The target was a DUF7768 domain-containing protein: MKKVYICSPYRPTGQNPEAERKRNVEKAQTACRLAIDAGYLPLAPHLYFTQMLNDDELFERFLGMAYGSLWLDEADEMWVIGTELSDGMKQELEYARKKNIPVTMKKV
The binder was a 65-residue minibinder, which started as: QILLSKNFTFDASQKLLKKILKLQAKILSDSGGKLTAKARKKIRKEGSKEVKKEAKKADKKAAKQ

Folding the sequences together gives this model.
Amino acid sequence: MKKVYICSPYRPTGQNPEAERKRNVEKAQTACRLAIDAGYLPLAPHLYFTQMLNDDELFERFLGMAYGSLWLDEADEMWVIGTELSDGMKQELEYARKKNIPVTMKKV
Amino acid sequence: QILLSKNFTFDASQKLLKKILKLQAKILSDSGGKLTAKARKKIRKEGSKEVKKEAKKADKKAAKQ
Repeated sequence: MKKVYICSPYRPTGQNPEAERKRNVEKAQTACRLAIDAGYLPLAPHLYFTQMLNDDELFERFLGMAYGSLWLDEADEMWVIGTELSDGMKQELEYARKKNIPVTMKKV
Repeated sequence: QILLSKNFTFDASQKLLKKILKLQAKILSDSGGKLTAKARKKIRKEGSKEVKKEAKKADKKAAKQ
């Protein structure tokens, strides 16, 4: 079974942070369902680790990023969701290119 | 401030994680292999210290450019 890393925003940047975070989570979940329907195993660290780690605390944000990068090492592909790339998404994309992981842009 | 936005590269994050895991293993060993409340608190403190140190290095490198 092929594994696909879901690269999408999580952290709010605008003035309505709770609504933006909820929308970002919903968009990532929709991308995961799309991956399941396509026969992939979706890997979404930002949906998983943020349930146990406080993304607003420096060490815990670091742990989430570091463990997320290890999940990216296991991926066969990356799907980039949307067209506006957060700083975190830019790092994930740069890492995927360096590791020769195929990248596909997806709308959800 | 220490919480100023820093983007660790994934390579740097994985390297730092290896260092932190070594520190955790030592703390666990000193605690007799038991993940006590005291051991967990020390793991967090030492891990946070290492992350702050690496964040400062990233700030210094960015300011140099």

The site was mostly helical. Target residues L58, F59, F62, M65 and A66 gave it a greasy stretch. S69, D73, Q91, E92, Y95, K98 and K99 gave it a more polar, partly charged one. In the starting model, helix 1 of the binder spanned both: I20, L17, L16 and S13 lay along the greasy stretch, while F10, D11 and Q14 reached the polar one. Helix 2 added V51, S48 and R44 around target L58, F59 and E60. All structures and effects described here were computed by a prediction model, not measured, and real binding may differ. Each trial was compared with the best design so far, called the reference.

Trial 1 made the substitution F10→L near the start of helix 1. It was predicted to be advantageous, and L10 entered the reference. F10 had rested against target S69, L72, E92 and Y95; L10 kept S69, E92 and Y95 and exchanged L72 for Q91. Neighboring D11 also gained contact with Y95 and a salt bridge to K99. A smaller, non-aromatic side chain probably sufficed among these mixed neighbors.

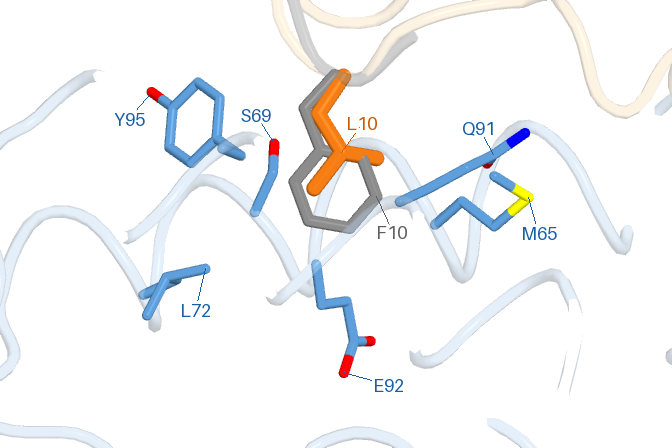
F10→L, with the old side chain in gray, the new one in orange and target residues including S69, Q91, E92 and Y95 in blue. Here and below, any dashes link polar atoms that lie close in one sampled model; some don't hold up in repeat predictions, and the text doesn't count them.

Trial 2 tested L3→Q in the binder's leading loop. The substitution was predicted to be tolerated, with no clear change, and the reference stayed as it was. L3 had only grazed target R11 and L58, and Q3 only grazed R61, D87 and G88. With so little contact on either side, the identity of this residue probably mattered little, even though the D11 salt bridge to K99 was absent from the new model.

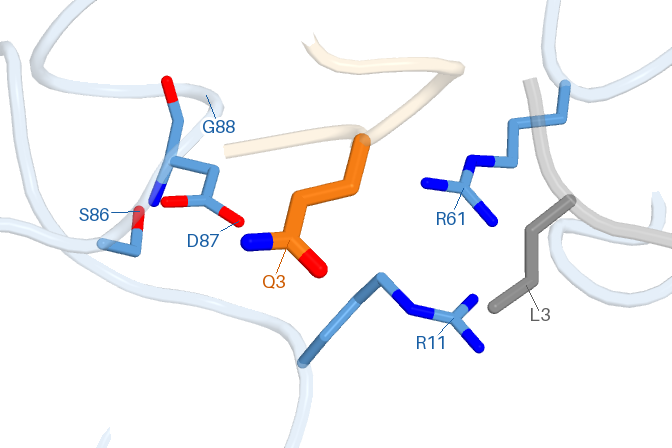
L3→Q, with the old binder laid onto the new pose and target residues R11, R61, D87 and G88 shown.

Trial 3 lengthened an acidic side chain on helix 1 with D11→E. Affinity was expected to stay about the same, so D11 was retained. Aspartate touched target Y95 and formed salt bridges with K98 and K99; glutamate kept Y95 and K98 but not K99. Preserving the negative charge opposite K98 probably accounts for the tolerance.

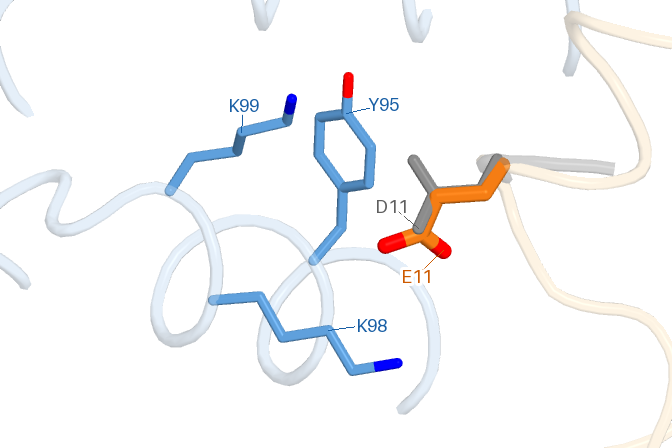
D11→E beside target residues Y95, K98 and K99.

Trial 4 placed an aromatic residue in the middle of helix 1 with L16→Y. It was predicted to be damaging, and L16 was kept. Both side chains packed against target F62, so the direct contact does not explain the loss. The D11 salt bridge to K99 also disappeared, but the same happened in tolerated trials. The larger size or the added hydroxyl of tyrosine may have suited this greasy spot poorly.

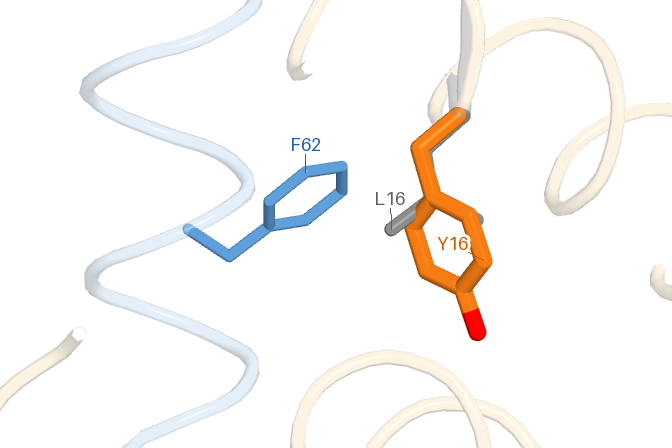
L16→Y facing target residue F62.

Trial 5 replaced a charged residue on helix 2 with R44→M. The substitution was expected to enhance affinity, and M44 joined the reference. By this stage R44 only brushed target F59, whereas M44 packed on both F59 and E60. The uncharged methionine was probably a better partner for the aromatic F59. The gain came despite the loss of the D11 salt bridge to K99.

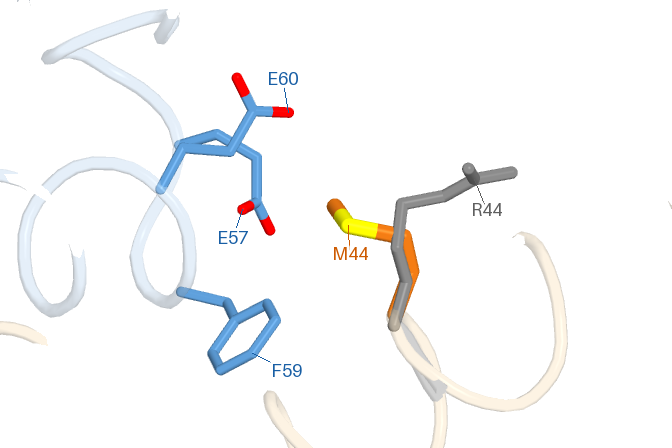
R44→M near target residues E57, F59 and E60.

Trial 6 combined I20→V on helix 1 with S48→T on helix 2. Together they were predicted to be advantageous, and both were carried forward. V20 still packed on target F59 and F62, and T48, like S48, made only light contact there, touching L58 and F59. Elsewhere, binder I43 gained F59, while F8 lost F62 and V51 lost F59. The contacts do not clearly explain the gain, and the pair was never separated, so neither substitution can be credited alone.

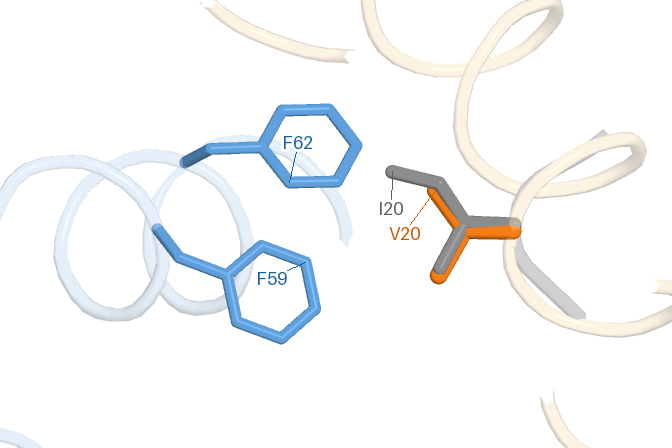
I20→V, one of the two substitutions, against target residues F59 and F62.

Trial 7 shortened a helix 2 side chain with K52→A. It was predicted to be neutral, and K52 remained. Lysine had packed on target L58, which alanine barely reached. Contacts gained by L17 with F62 and by V51 with F59 may have offset that loss.

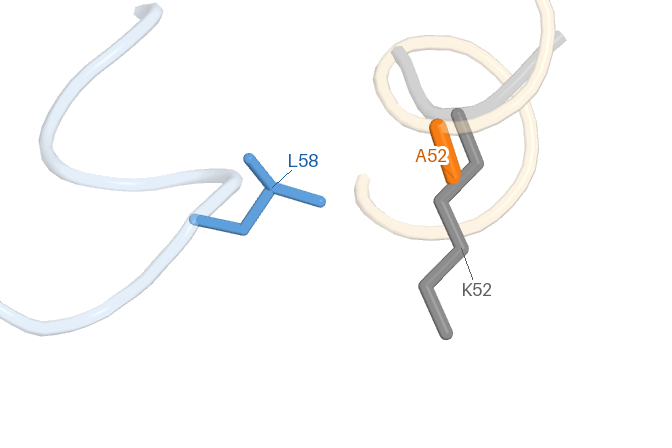
K52→A beside target residue L58.

Trial 8 trimmed a loop residue with I2→V. No real change in affinity was expected, and the reference was unchanged. I2 had lightly touched target L58, and V2 lightly touched R11 instead. Exchanging one small aliphatic side chain for another at the edge of the site probably had little to act on.

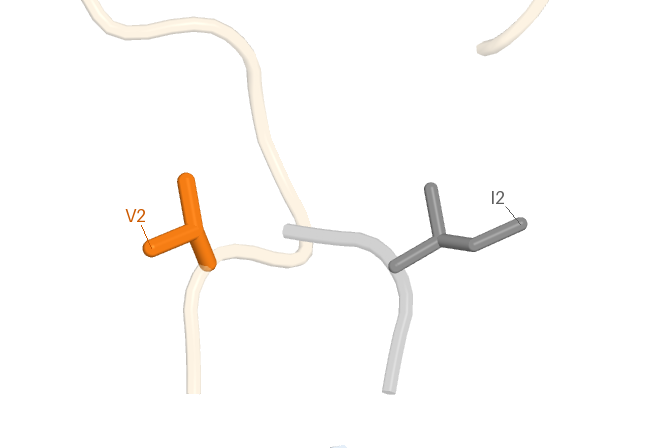
I2→V, with the old binder laid onto the new pose and no target residue close enough to be drawn.

Trial 9 paired I2→V with L23→M, the latter on helix 1. The pair was predicted to be tolerated without a gain, and neither was adopted. V2 had no lasting contact with the target this time, and residue 23 had none before or after. That absence of contact probably explains the flat result.

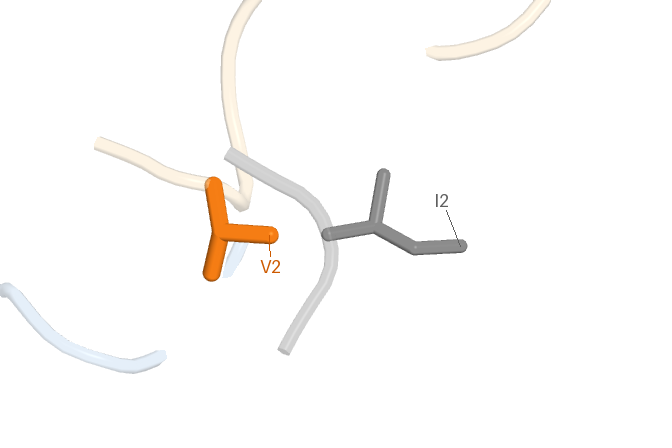
I2→V from the paired trial, with the old binder laid onto the new pose and no target residue close enough to be drawn.

Trial 10 removed a hydroxyl from helix 1 with S13→A. The effect was expected to be negligible, and S13 stayed. Both residues packed on target A66, so the hydroxyl was probably not essential here. F8 gained F62 and M65, and S5 gained a backbone hydrogen bond to Q91, yet the prediction did not improve.

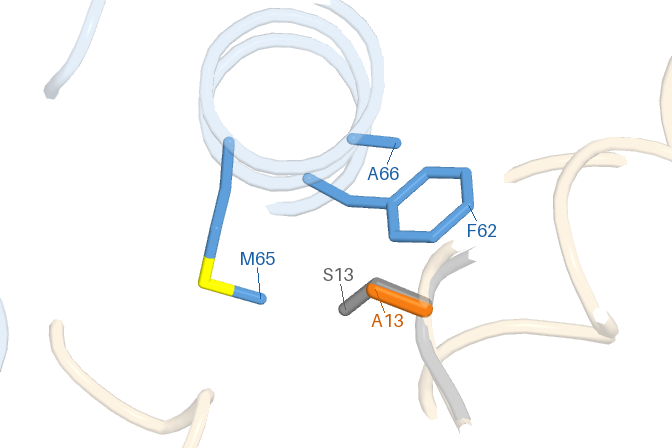
S13→A near target residues F62, M65 and A66.

Trial 11 changed the shape of a greasy loop residue with L4→I. It was predicted to be tolerated, and the reference kept L4. Leucine packed on target L58, F62 and M65; isoleucine held L58 and F62 but took R61 in place of M65. Retaining a similar-sized hydrophobic side chain probably preserved most of what this position contributed.

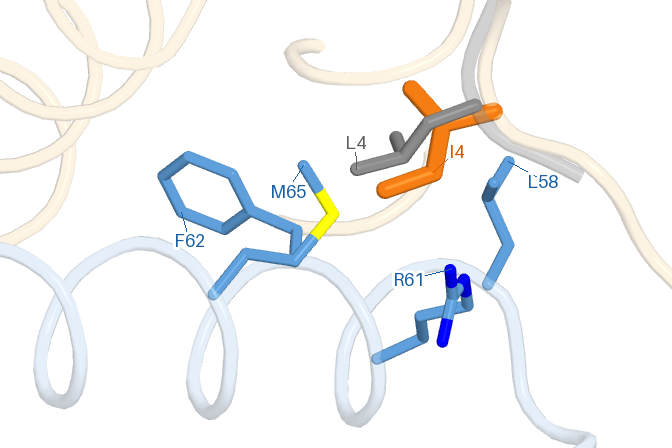
L4→I among target residues L58, R61, F62 and M65.

Trial 12 joined L4→S in the loop to L17→I on helix 1. The combination was predicted to be damaging, and both were dropped. S4 lost all lasting contact with the target, whereas I17 kept A66 and added F62. Loss of the greasy contact at position 4 is the likelier cause, especially as isoleucine was tolerated there, but L17→I was not tested alone and cannot be cleared.

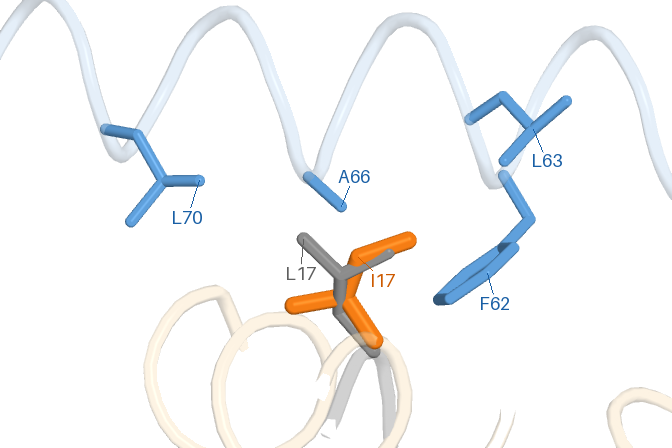
L17→I, one of the two substitutions, near target residues F62, L63, A66 and L70.

Trial 13 shortened a polar side chain on helix 1 with Q14→N. It was expected to reduce affinity, so Q14 was retained. Glutamine hydrogen-bonded to target S69, D73 and Y95 while packing on S69 and L70. Asparagine kept the hydrogen bonds to S69 and Y95 but lost the one to D73 and the packing. Its shorter reach probably explains the decline, which new contacts from F8 and V51 did not prevent.

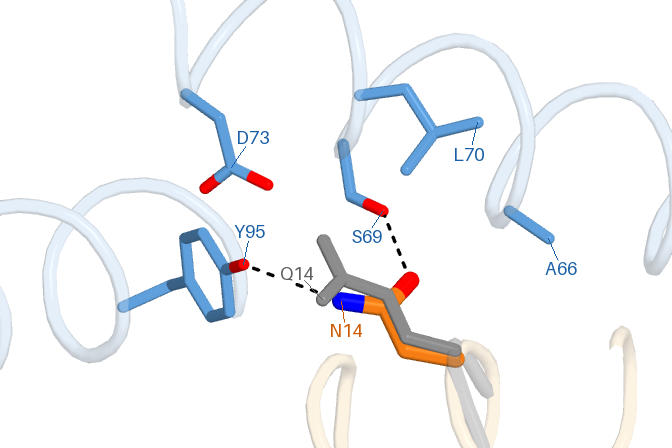
Q14→N beside target residues S69, L70, D73 and Y95.

Trial 14 returned to the start of helix 1 with L10→P. It was predicted to be neutral, and L10 stayed. Leucine packed on target S69, E92 and Y95; proline met Q91 and Y95. Position 10 probably asks only for a modest nonpolar side chain, since proline roughly matched leucine.

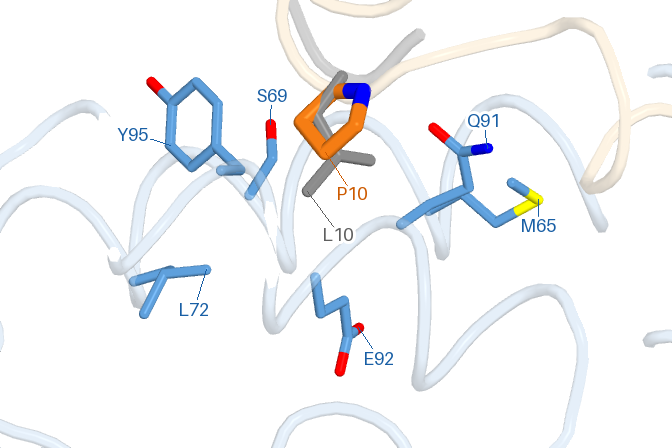
L10→P near target residues S69, Q91, E92 and Y95.

Trial 15 combined I2→V with K6→A, both in the leading loop. The pair was expected to leave affinity about the same and was not adopted. V2 still only skimmed target L58. Residue 6 kept its hydrogen bond to Q91, which comes from the binder's backbone, so removing the lysine side chain probably cost little.

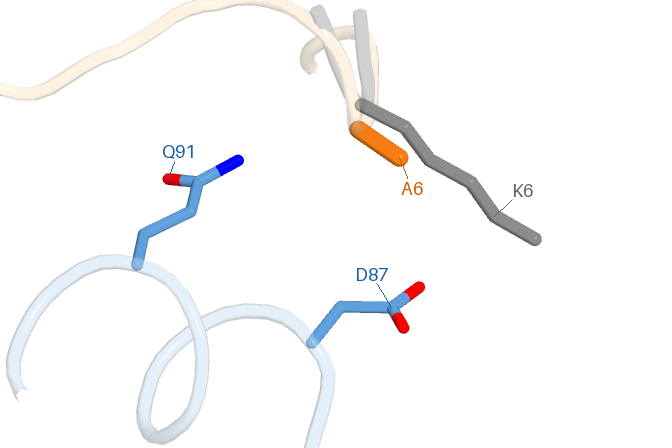
K6→A, one of the two substitutions, near target residues D87 and Q91.

Trial 16 paired I2→V with D11→E. These substitutions were predicted to be tolerated together, and the reference did not change. Contact between residue 2 and L58 remained slight, while E11, like D11, touched Y95 and bridged to K98. As before, keeping the acidic charge was probably enough.

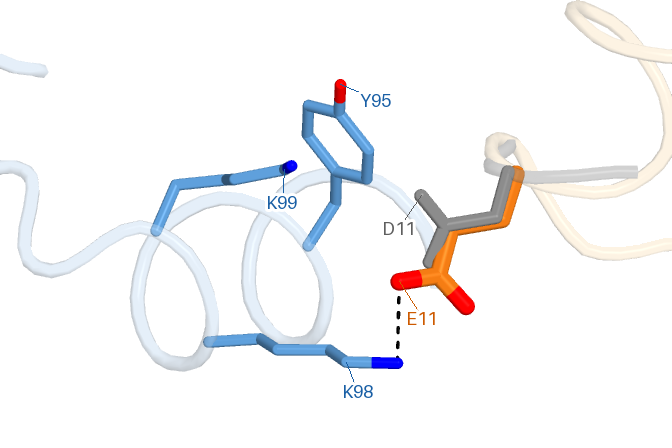
D11→E, one of the two substitutions, beside target residues Y95, K98 and K99.

Trial 17 swapped a polar terminal residue for a greasy one with Q1→L. No meaningful change was predicted, and Q1 remained. Glutamine had packed on target D56, while L1 made no lasting contact. A nonpolar side chain has little to offer an aspartate, but the flat outcome suggests that the original contact contributed little.

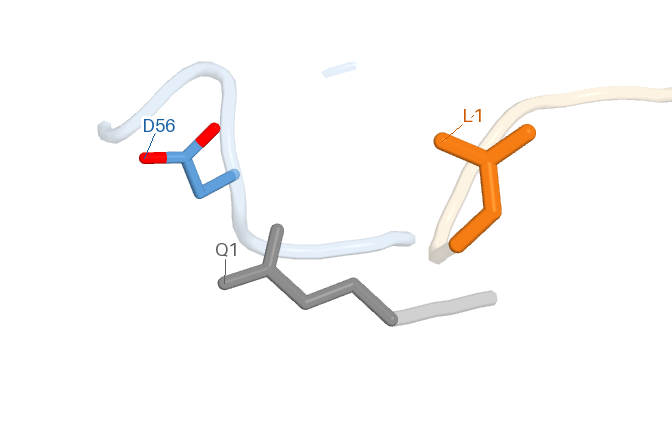
Q1→L near target residue D56.

Trial 18 introduced a negative charge into the loop with S5→E. It was expected to be tolerated, without a gain, and S5 was kept. S5 had barely met Q91; E5 packed on D87 and G88 and formed a backbone hydrogen bond to Q91. The K6 backbone bond to Q91 was lost, as were the contacts of S13 with A66 and V20 with F62. These gains and losses may have balanced, with the acidic D87 a doubtful neighbor for glutamate.

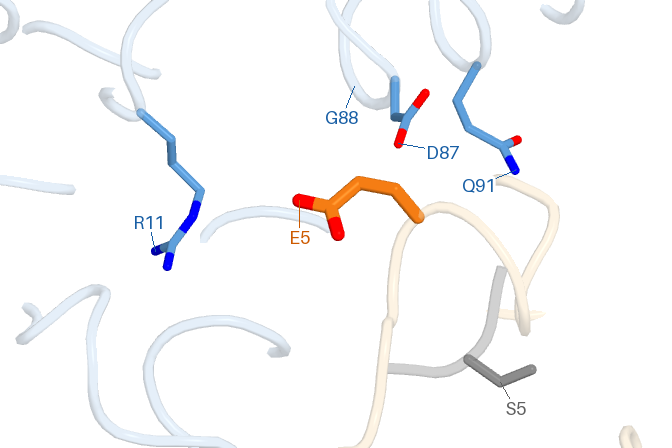
S5→E, with the old binder laid onto the new pose and target residues R11, D87, G88 and Q91 shown.

Trial 19 combined K6→E in the loop with M44→K on helix 2. Together they were predicted to be neutral, and the reference stood. E6 kept the backbone hydrogen bond to Q91 but brought its negative charge close to target D87. K44 gave up F59 and E60 and packed on E57, an oppositely charged partner. That attraction may have compensated for lost contact, though the pair does not show what either substitution did alone.

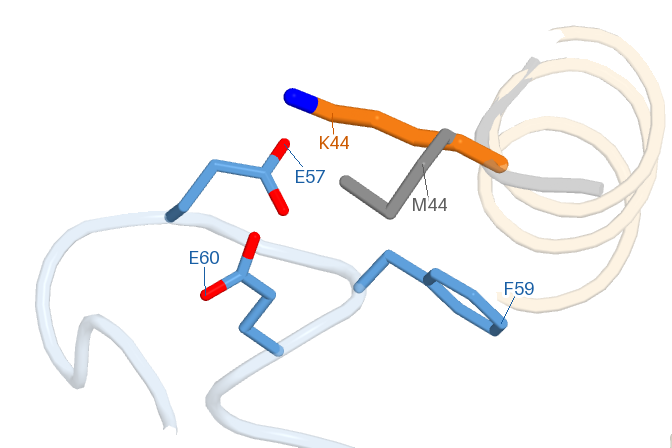
M44→K, one of the two substitutions, near target residues E57, F59 and E60.

The overall best was therefore the reference from trial 6, carrying F10→L, R44→M, I20→V and S48→T: QILLSKNFTLDASQKLLKKVLKLQAKILSDSGGKLTAKARKKIMKEGTKEVKKEAKKADKKAAKQ
It was predicted to be far better than the starting design, with a confidently modelled interface.

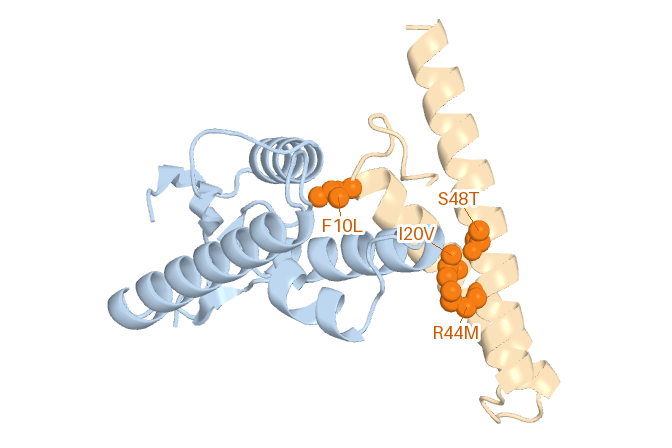
The whole final complex, with the target in pale blue, the binder in pale orange and the side chains that differ from the start as orange spheres.

Taken together, the predictions favor a binder that lays a greasy face over target L58, F59, F62, M65 and A66. Position 4 is best kept hydrophobic: leucine and isoleucine both served, while serine appeared only in a damaging pair. Leucine is favored over tyrosine at position 16. Valine at position 20 keeps the contacts with F59 and F62, although its benefit cannot be separated from that of T48. At position 44, methionine is favored over arginine, but lysine was tolerated alongside K6→E, so a positive charge is not ruled out.

At the polar end, the predictions favor glutamine at position 14, long enough to reach S69, D73 and Y95, and an acidic residue at position 11 to face K98. Position 10 favors leucine over phenylalanine, with proline a tolerated alternative. Positions 1, 2, 3 and 5 appear more forgiving, as does the side chain at position 6, whose hydrogen bond to Q91 comes from the backbone. The main things to avoid are shortening Q14, placing tyrosine at position 16, and combining L4→S with L17→I.